Target, a copper amine oxidase-like N-terminal domain-containing protein: MKNTINLMKEVVKNRYSIEELEELRKISDELKEQNEDIIVIPVENISTNKDIKFDTPPVIKEGRTLIPVRALTQGFGAEVEWKSEEKKVTITKGDKEIVLYLDNKTATVNGEKVELEVPSTAYNNRTYVPLRFIIENLGLKIDYDEDTGLIEIDDEDDKDIDNKDNDDDVDNVEDIKEDDSQE

Starting binder, a 124-residue nanobody: QVQLVESGGGLVQAGGSLRLSCAASRRIFEYAPMAWFRQAPGKEREFVAKILAVPGTTTYGDSVKGRFTISRDNAEYLVYLQMDSLKPEDTAVYYCAADRAALLGSPGDDYYYWGQGTQVTVSS

The predicted pose of the binder on its target:
């Protein structure tokens, strides 16, 4: 299991060139330096069943994961439009329309008003949105693997879920040293 | 493996103080909001306090505000609950919990990870 988990992170990393990973590290350092209220998530912690690459890392703000909206939504077949004069992002897929406004908790889904827990925000000239909002409105599946620290996002039924039995409470008190060995 | 382990419970007289500790796995401690809940016999579980990993913002339940303080020791991966001016109605099992919603994007708070609990008994 530990060797399989390390291989999964290497597969994610292998989607990126050495130059891309170095640029992401620089962006991560800049984000941390400029923003005292966020945690930066390494891109190799995001696993998808699509060939998706992020050019800016996800973050945690106010206890919620925010993810760069364009890379994720386009990888799952959505169109994304930005209108700078309104600070508005419009996401369309099939009969779904999602409208978001930067620095605003108000959003709409097919015209119905929804309040976000954390507003959409710009980091590194990219729009970030709450991950939950995207998962729910694009019909995606998400899971977190406590043993590896991977956030898994996919749109398929049960293809890769067979690796995941129900991982309930653990009796052990000790941390898994995943982050110590992978940075 | 996510593991939360509480300690520091015990018997104390009304007006006294106790400090509870929660040891957490690094992956949860580093990212997730962490909280204390309590449950008295025959009652529903009650929110006590919450602290964000960054920037450390705290939230308290109305019944403990001003008497209890939640804090973090980032070097030791510990969350504390300092309980002052204890009353008999504070008697309960106290649970450390961590919010999975930050990692999964679940709506609202999603306290999926729980410790085993530590008993606090306040006598008159």
């Amino acid at each position: 299991m530990k060797n399989t988990i390390n291989l999964m992170k290497e597969v994610v990393k292998n989607r990126y060139s050495i130059e891309e990973l170095e640029e992401l590290r620089k962006i991560s350092d800049e984000l941390k330096e400029q923003n005292e209220d966020i945690i930066v998530i390494p891109v190799e912690n995001i696993s998808t069943n699509k060939d998706i690459k992020f050019d800016t890392p996800p973050v945690i703000k106010e206890g919620r994961t925010l993810i760069p909206v364009r890379a994720l939504t386009q990888g799952f077949g959505a169109e994304v439009e930005w209108k700078s004069e309104e600070k508005k992002v419009t996401i369309t897929k099939g009969d779904k329309e999602i409208v978001l406004y930067l620095d605003n908790k108000t959003a709409t889904v097919n015209g119905e008003k929804v309040e976000l827990e954390v507003p959409s925000t710009a980091y590194n000239n990219r729009t970030y949105v709450p991950l939950r909002f995207i998962i729910e409105n694009l019909g995606l599946k998400i899971d977190y693997d406590e043993d590896t620290g991977l956030i898994e996002i996919d749109d398929e039924d049960d293809k890769d879920i067979d690796n995941k039995d129900n991982d309930d409470d653990v009796d052990n008190v000790e941390d898994i040293k995943e982050d110590d060995s992978q940075e | 493996q996510v593991q939360l382990v509480e300690s520091g419970g015990g018997l104390v007289q009304a007006g006294g103080s106790l400090r509870l500790s929660c040891a957490a796995s690094r992956r949860i401690f580093e990212y997730a909001p962490m909280a204390w809940f309590r449950q008295a016999p025959g009652k529903e579980r009650e929110f006590v306090a919450k602290i964000l990993a960054v920037p450390g913002t705290t939230t308290y339940g109305d019944s403990v505000k001003g008497r209890f303080t939640i804090s973090r020791d980032n070097a030791e991966y510990l969350v504390y609950l300092q309980m002052d001016s204890l009353k008999p109605e504070d008697t309960a099992v106290y649970y450390c919990a961590a919010d999975r919603a930050a990692l999964l994007g679940s709506p609202g708070d999603d306290y999926y990870y729980w410790g085993q609990g530590t008993q606090v008994t306040v006598s008159s």

The site combines acidic target loops around D37, E62 and E146, hydrophobic residues including I39, I60, I142 and Y144, and the basic R64 and R132. The binder's CDR1 meets target I39, I60 and E146, its CDR2 covers target D37 to I39 and E62, and its CDR3 lies against the target strands carrying T65 and Y144. Numbering is sequential along each chain and follows no antibody scheme. All structures and binding effects here are computed, not measured.

Trial 1 is R27K/V54M, whose affinity is estimated to be close to that of the starting design. In CDR1, K27 keeps the arginine's hydrogen bond to the backbone of target E146 and adds one to D147. In CDR2, the longer M54 extends the valine's contacts to target E36. Binder R100, however, loses its salt bridge to target D143. Gains and losses may cancel, and neither mutation is kept.

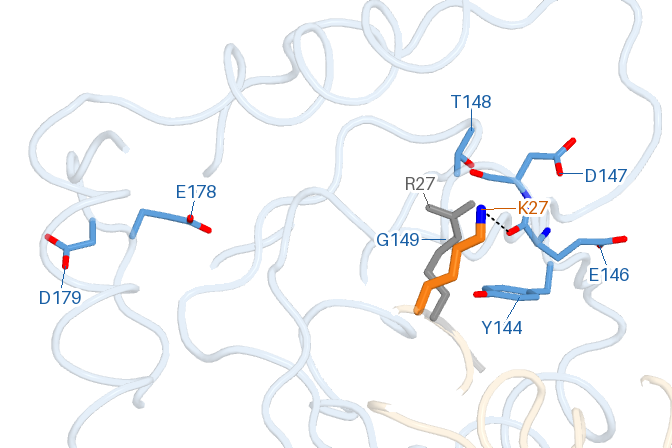
R27K near target E146, D147 and T148, with the old side chain gray, the new one orange and target residues blue. Only one of the repeated predictions is pictured each time, with dashes for its possible hydrogen bonds; the text goes by what most predictions agree on, which may be fewer bonds.

In trial 2, once R27K is made alone, the binder is predicted to grip more loosely than the starting design. The variant cannot be placed reliably, so its contacts are unknown. Arginine's broad guanidinium group may suit the target's E146 loop better than lysine's amine, and M54 may have compensated in the previous trial.

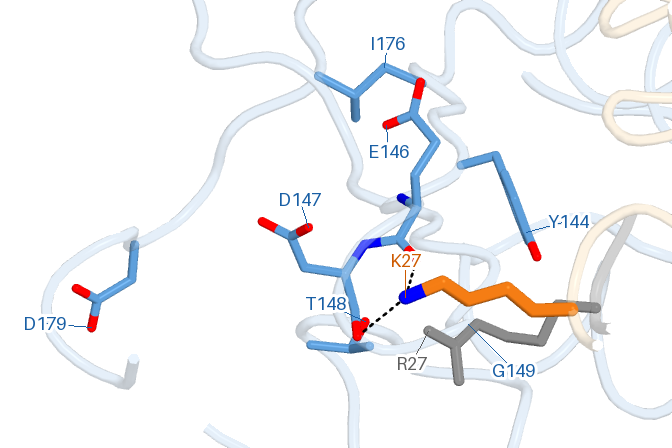
R27K beside target Y144 and the loop from E146 to G149.

Under V54P, trial 3, predicted binding is worse. The valine rests against target D37, I38 and I39, whereas the proline variant has no dependable pose. A second proline directly before binder P55 may restrict CDR2 to an unsuitable shape. The starting design stays.

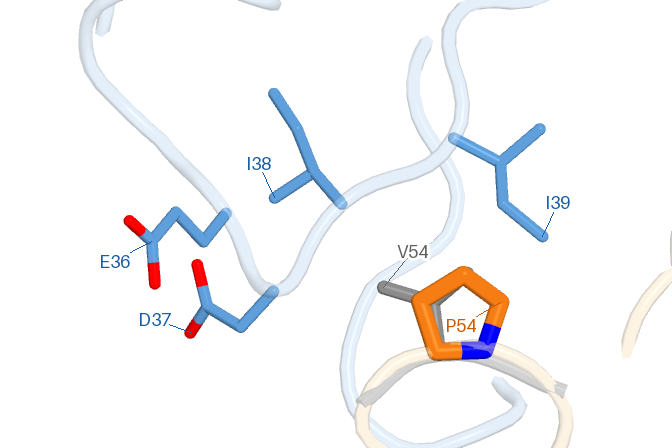
V54P beside target E36, D37, I38 and I39.

Trial 4, the CDR1 mutation Y31W, increases the computed affinity. The tyrosine contacts target I39 and I60, while the tryptophan reaches I41, N45 and I60. Its larger ring plausibly covers this isoleucine-rich patch more fully. Y31W is carried forward.

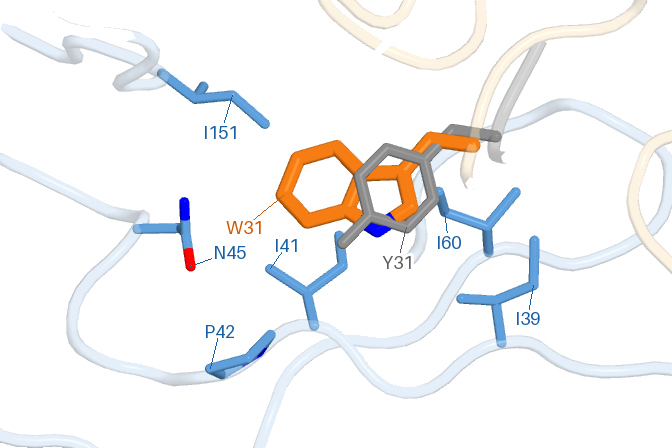
Y31W among target I39, I41, N45 and I60.

In trial 5, once G105V is in the sequence, affinity is expected to be higher. The CDR3 glycine only grazes target R132, but valine offers a side chain that settles against it and may also stiffen the loop. Elsewhere, binder R27 gains packing on target E146, binder W31 trades target N45 for G149, and binder L104 leaves target Y144. The best design so far becomes Y31W/G105V.

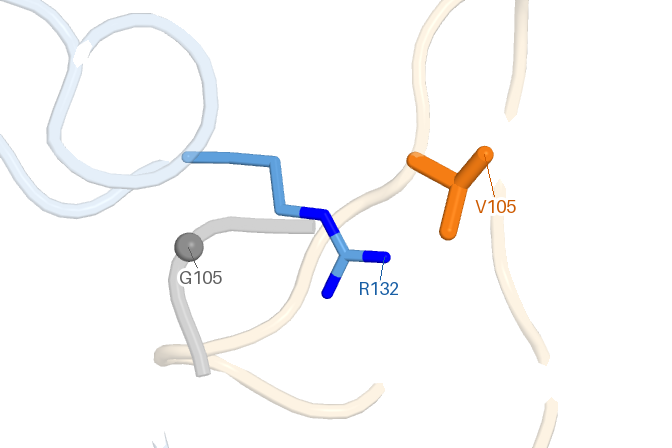
G105V beside target R132, with the old binder laid onto the new pose.

Relative to the best design so far, A102G in trial 6 makes the modelled interaction neither stronger nor weaker. By now A102 in CDR3 has only marginal contact with target T65. Glycine restores the backbone hydrogen bonds that this position made there at the start, and binder R100 gains contact with target Y144. These additions bring no clear benefit, and the mutation is not kept.

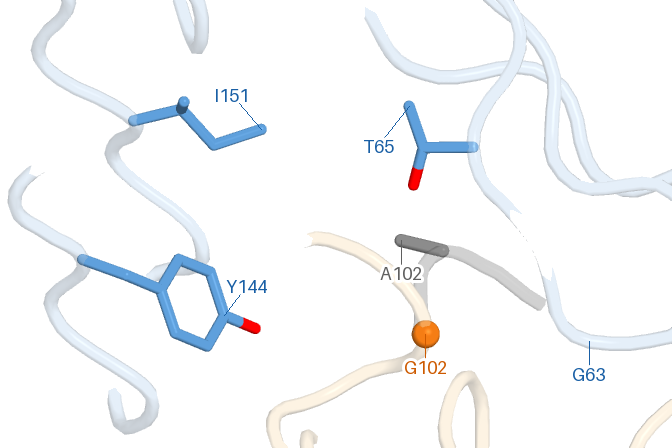
A102G near target G63, T65, Y144 and I151.

Trial 7 is P55L/G105V's valine replaced by isoleucine, that is, P55L/V105I, with affinity estimated to be far lower than that of the best design so far. Beforehand, binder P55 rests on target D37 and binder V105 on target R132. Afterwards, no trustworthy pose emerges. Losing proline's rigidity in CDR2 or adding bulk in CDR3 could be responsible, but the two cannot be separated. Both are dropped.

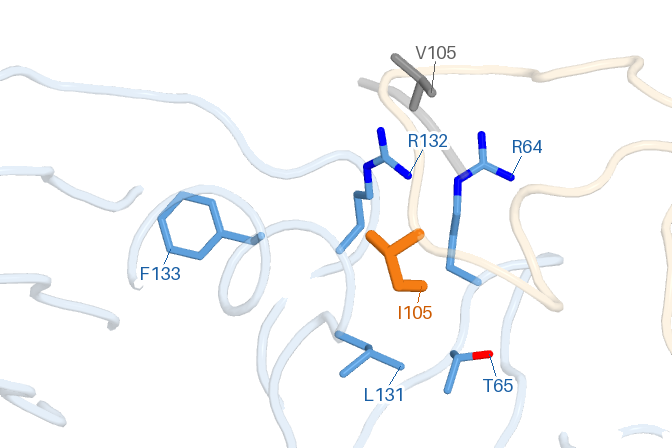
V105I near target L131, R132 and F133, with the variant laid onto the earlier design's pose.

In trial 8, once P55K is made, the binder is expected to hold the target far more loosely. Lysine might seem a natural partner for target D37, which the proline touches, yet the variant has no reliable placement. Both replacements so far accompany large losses, suggesting that proline's effect on loop shape matters more than a complementary charge.

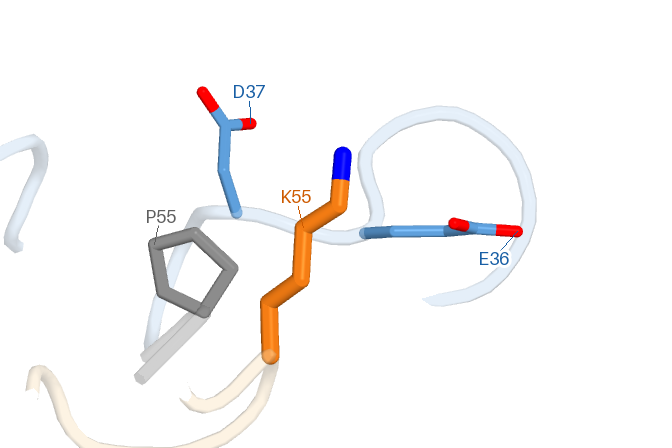
P55K beside target E36 and D37.

Under L52K/S106K, trial 9, computed binding is far worse. L52 in CDR2 lies against target E62, and S106 in CDR3 just brushes target E117. Although both lysines are introduced near acidic residues, the complex is too uncertain to show any pairing. Exposed salt bridges often repay little of their desolvation cost, but the contacts do not explain this loss or assign it to either mutation.

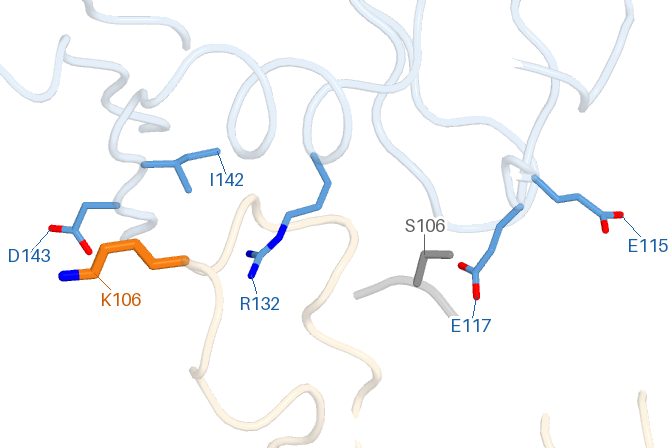
S106K near target E115, E117 and R132, with the variant laid onto the earlier design's pose.

Trial 10, V54K, leaves the predicted affinity essentially unaltered. The lysine retains contact with target I39 but gives up D37 and I38, and forms no salt bridge. Binder L104 meanwhile picks up target D143 and Y144. Position 54 appears to tolerate a long, flexible side chain without profiting from its charge. Y31W/G105V remains the best design so far.

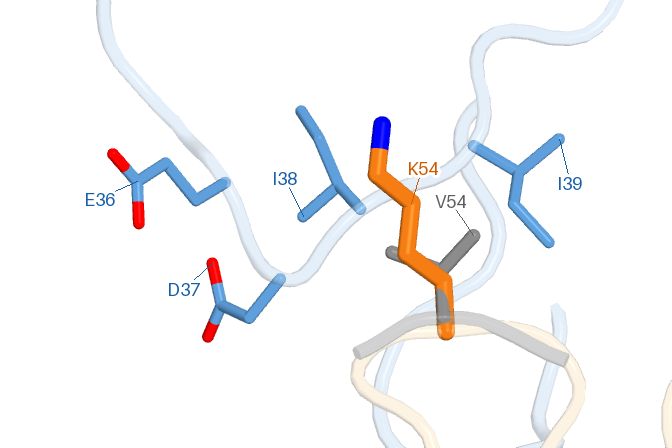
V54K beside target E36, D37, I38 and I39.

In trial 11, with A101L/A102G in the sequence, affinity is predicted to be much higher. In CDR3, A101 only skims target G63 and R64, whereas L101 nestles against target I60 and Y144 and hydrogen-bonds through its backbone to T65. Binder position 102 shifts from light contact with target T65 to light contact with G63, R64 and R132. Binder L103 gains target L131, and the backbone of binder L104 bonds to target R132.

Since A102G alone was neutral, the leucine probably drives the gain by covering hydrophobic surface, though it may need the flexible glycine beside it. Both are carried forward.

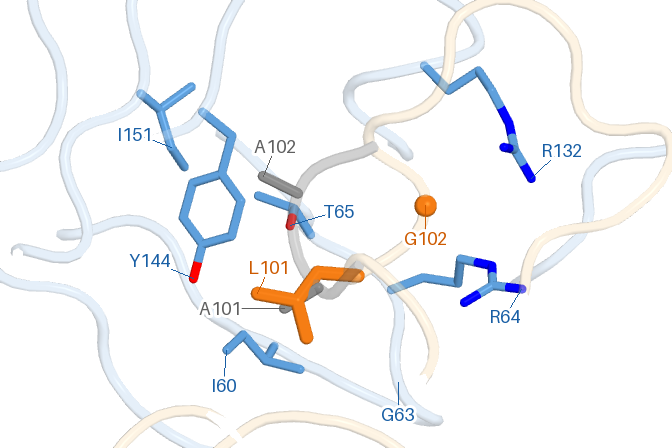
A101L/A102G among target I60, G63, R64, T65, R132 and Y144.

Relative to this new best design, L103A in trial 12 makes the modelled interaction far weaker. The CDR3 leucine sits among target T65, L131, I142, Y144 and I151, while alanine manages only a glancing contact with R132. Binder L104 gains target I142, but the backbone hydrogen bonds from binder L101 and L104 disappear. L103 thus seems to be a hydrophobic anchor that also positions its neighbours, and it stays.

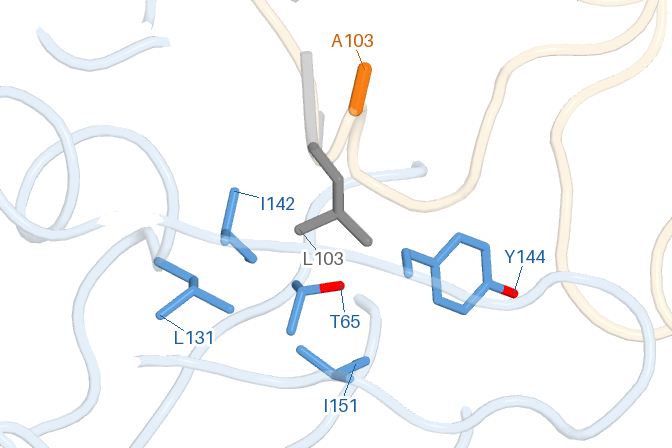
L103A among target T65, L131, I142, Y144 and I151.

Trial 13 is L52H, with affinity estimated to be lower than that of the best design so far. Both side chains lie against target E62, so the contacts do not explain the drop. The flatter, more polar histidine may simply fit less well, and leucine is retained.

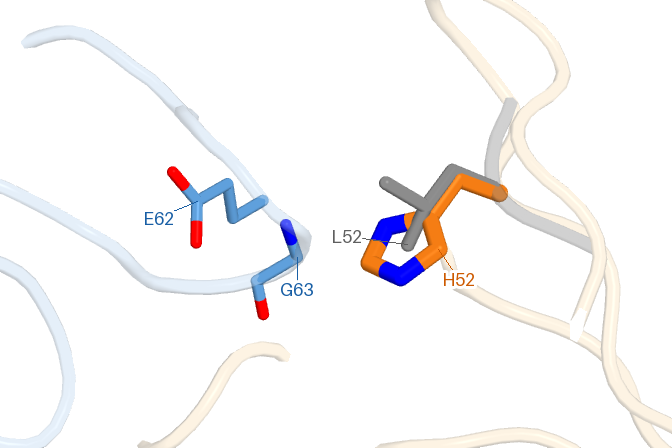
L52H beside target E62 and G63.

In trial 14, once P55A/L103D is made, the predicted grip is far looser. No credible pose remains to compare with the proline's contact on target D37 or the leucine's seat around target I142 and Y144. Burying aspartate in that hydrophobic pocket should be costly, but earlier changes at both positions also fared badly, so neither mutation takes sole blame. Both are discarded.

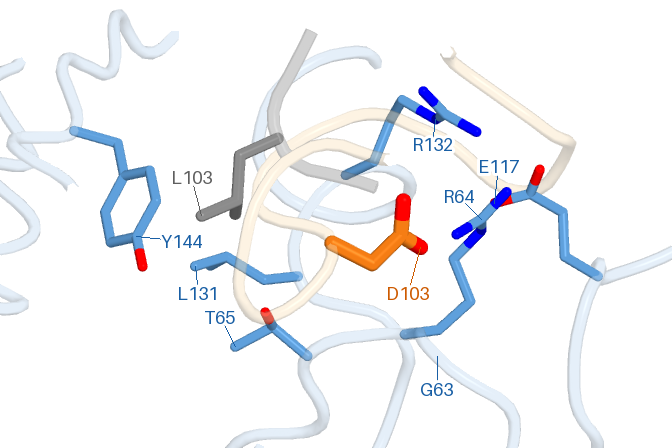
L103D near target T65, L131, R132 and Y144, with the variant laid onto the earlier design's pose.

Under L104F, trial 15, computed binding is about the same. Either residue at this CDR3 position bonds to target R132 through its backbone, which may explain why the side chain matters little. Binder Q1 gains a backbone hydrogen bond to target D147 without evident benefit. The mutation is not kept.

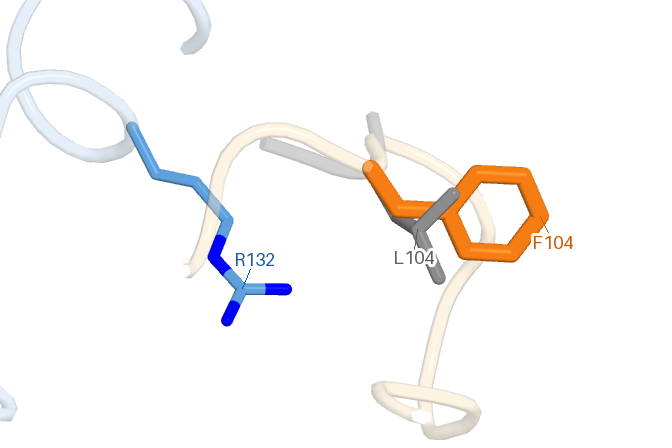
L104F beside target R132.

The best design overall is Y31W/A101L/A102G/G105V, which has a confidently modelled interface and is predicted to bind far better than the start.

Final sequence: QVQLVESGGGLVQAGGSLRLSCAASRRIFEWAPMAWFRQAPGKEREFVAKILAVPGTTTYGDSVKGRFTISRDNAEYLVYLQMDSLKPEDTAVYYCAADRLGLLVSPGDDYYYWGQGTQVTVSS

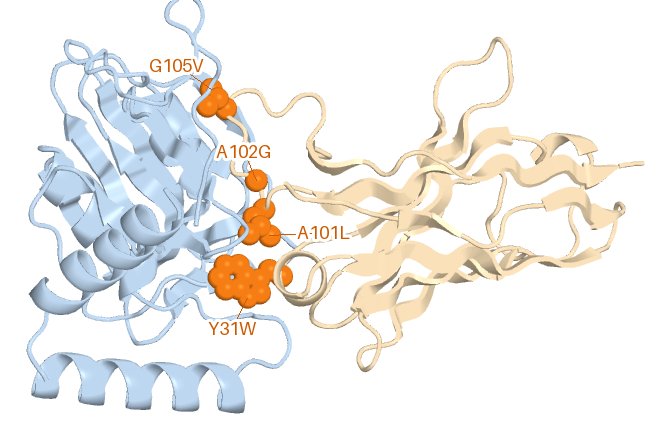
The whole final complex, with the target pale blue, the binder pale orange and the side chains that differ from the start as orange spheres.

The predictions favor a binder whose CDR3 fills the target's hydrophobic surface, with leucine at 103 among target L131, I142, Y144 and I151, and leucine at 101, accompanied by glycine at 102, against target I60 and Y144. Backbone hydrogen bonds to target T65 and R132 support this arrangement. Valine is preferred over glycine at binder 105, although it is not a prominent contact in the final model. Around this core, binder D99 pairs with target R64, binder D110 with target R64 and R132, and binder R100 with target D143, though none of these binder residues was mutated.

In CDR1, the predictions favor tryptophan at 31 on the target's isoleucine patch and arginine at 27 along its E146 loop. In CDR2, they favor leucine at 52 and proline at 55. Binder position 54 tolerates lysine and 104 tolerates phenylalanine. The changes to avoid are shrinking or, probably, charging 103, replacing P55, putting proline at 54 or a polar residue at 52, and adding lysines merely because the nearby target surface is acidic.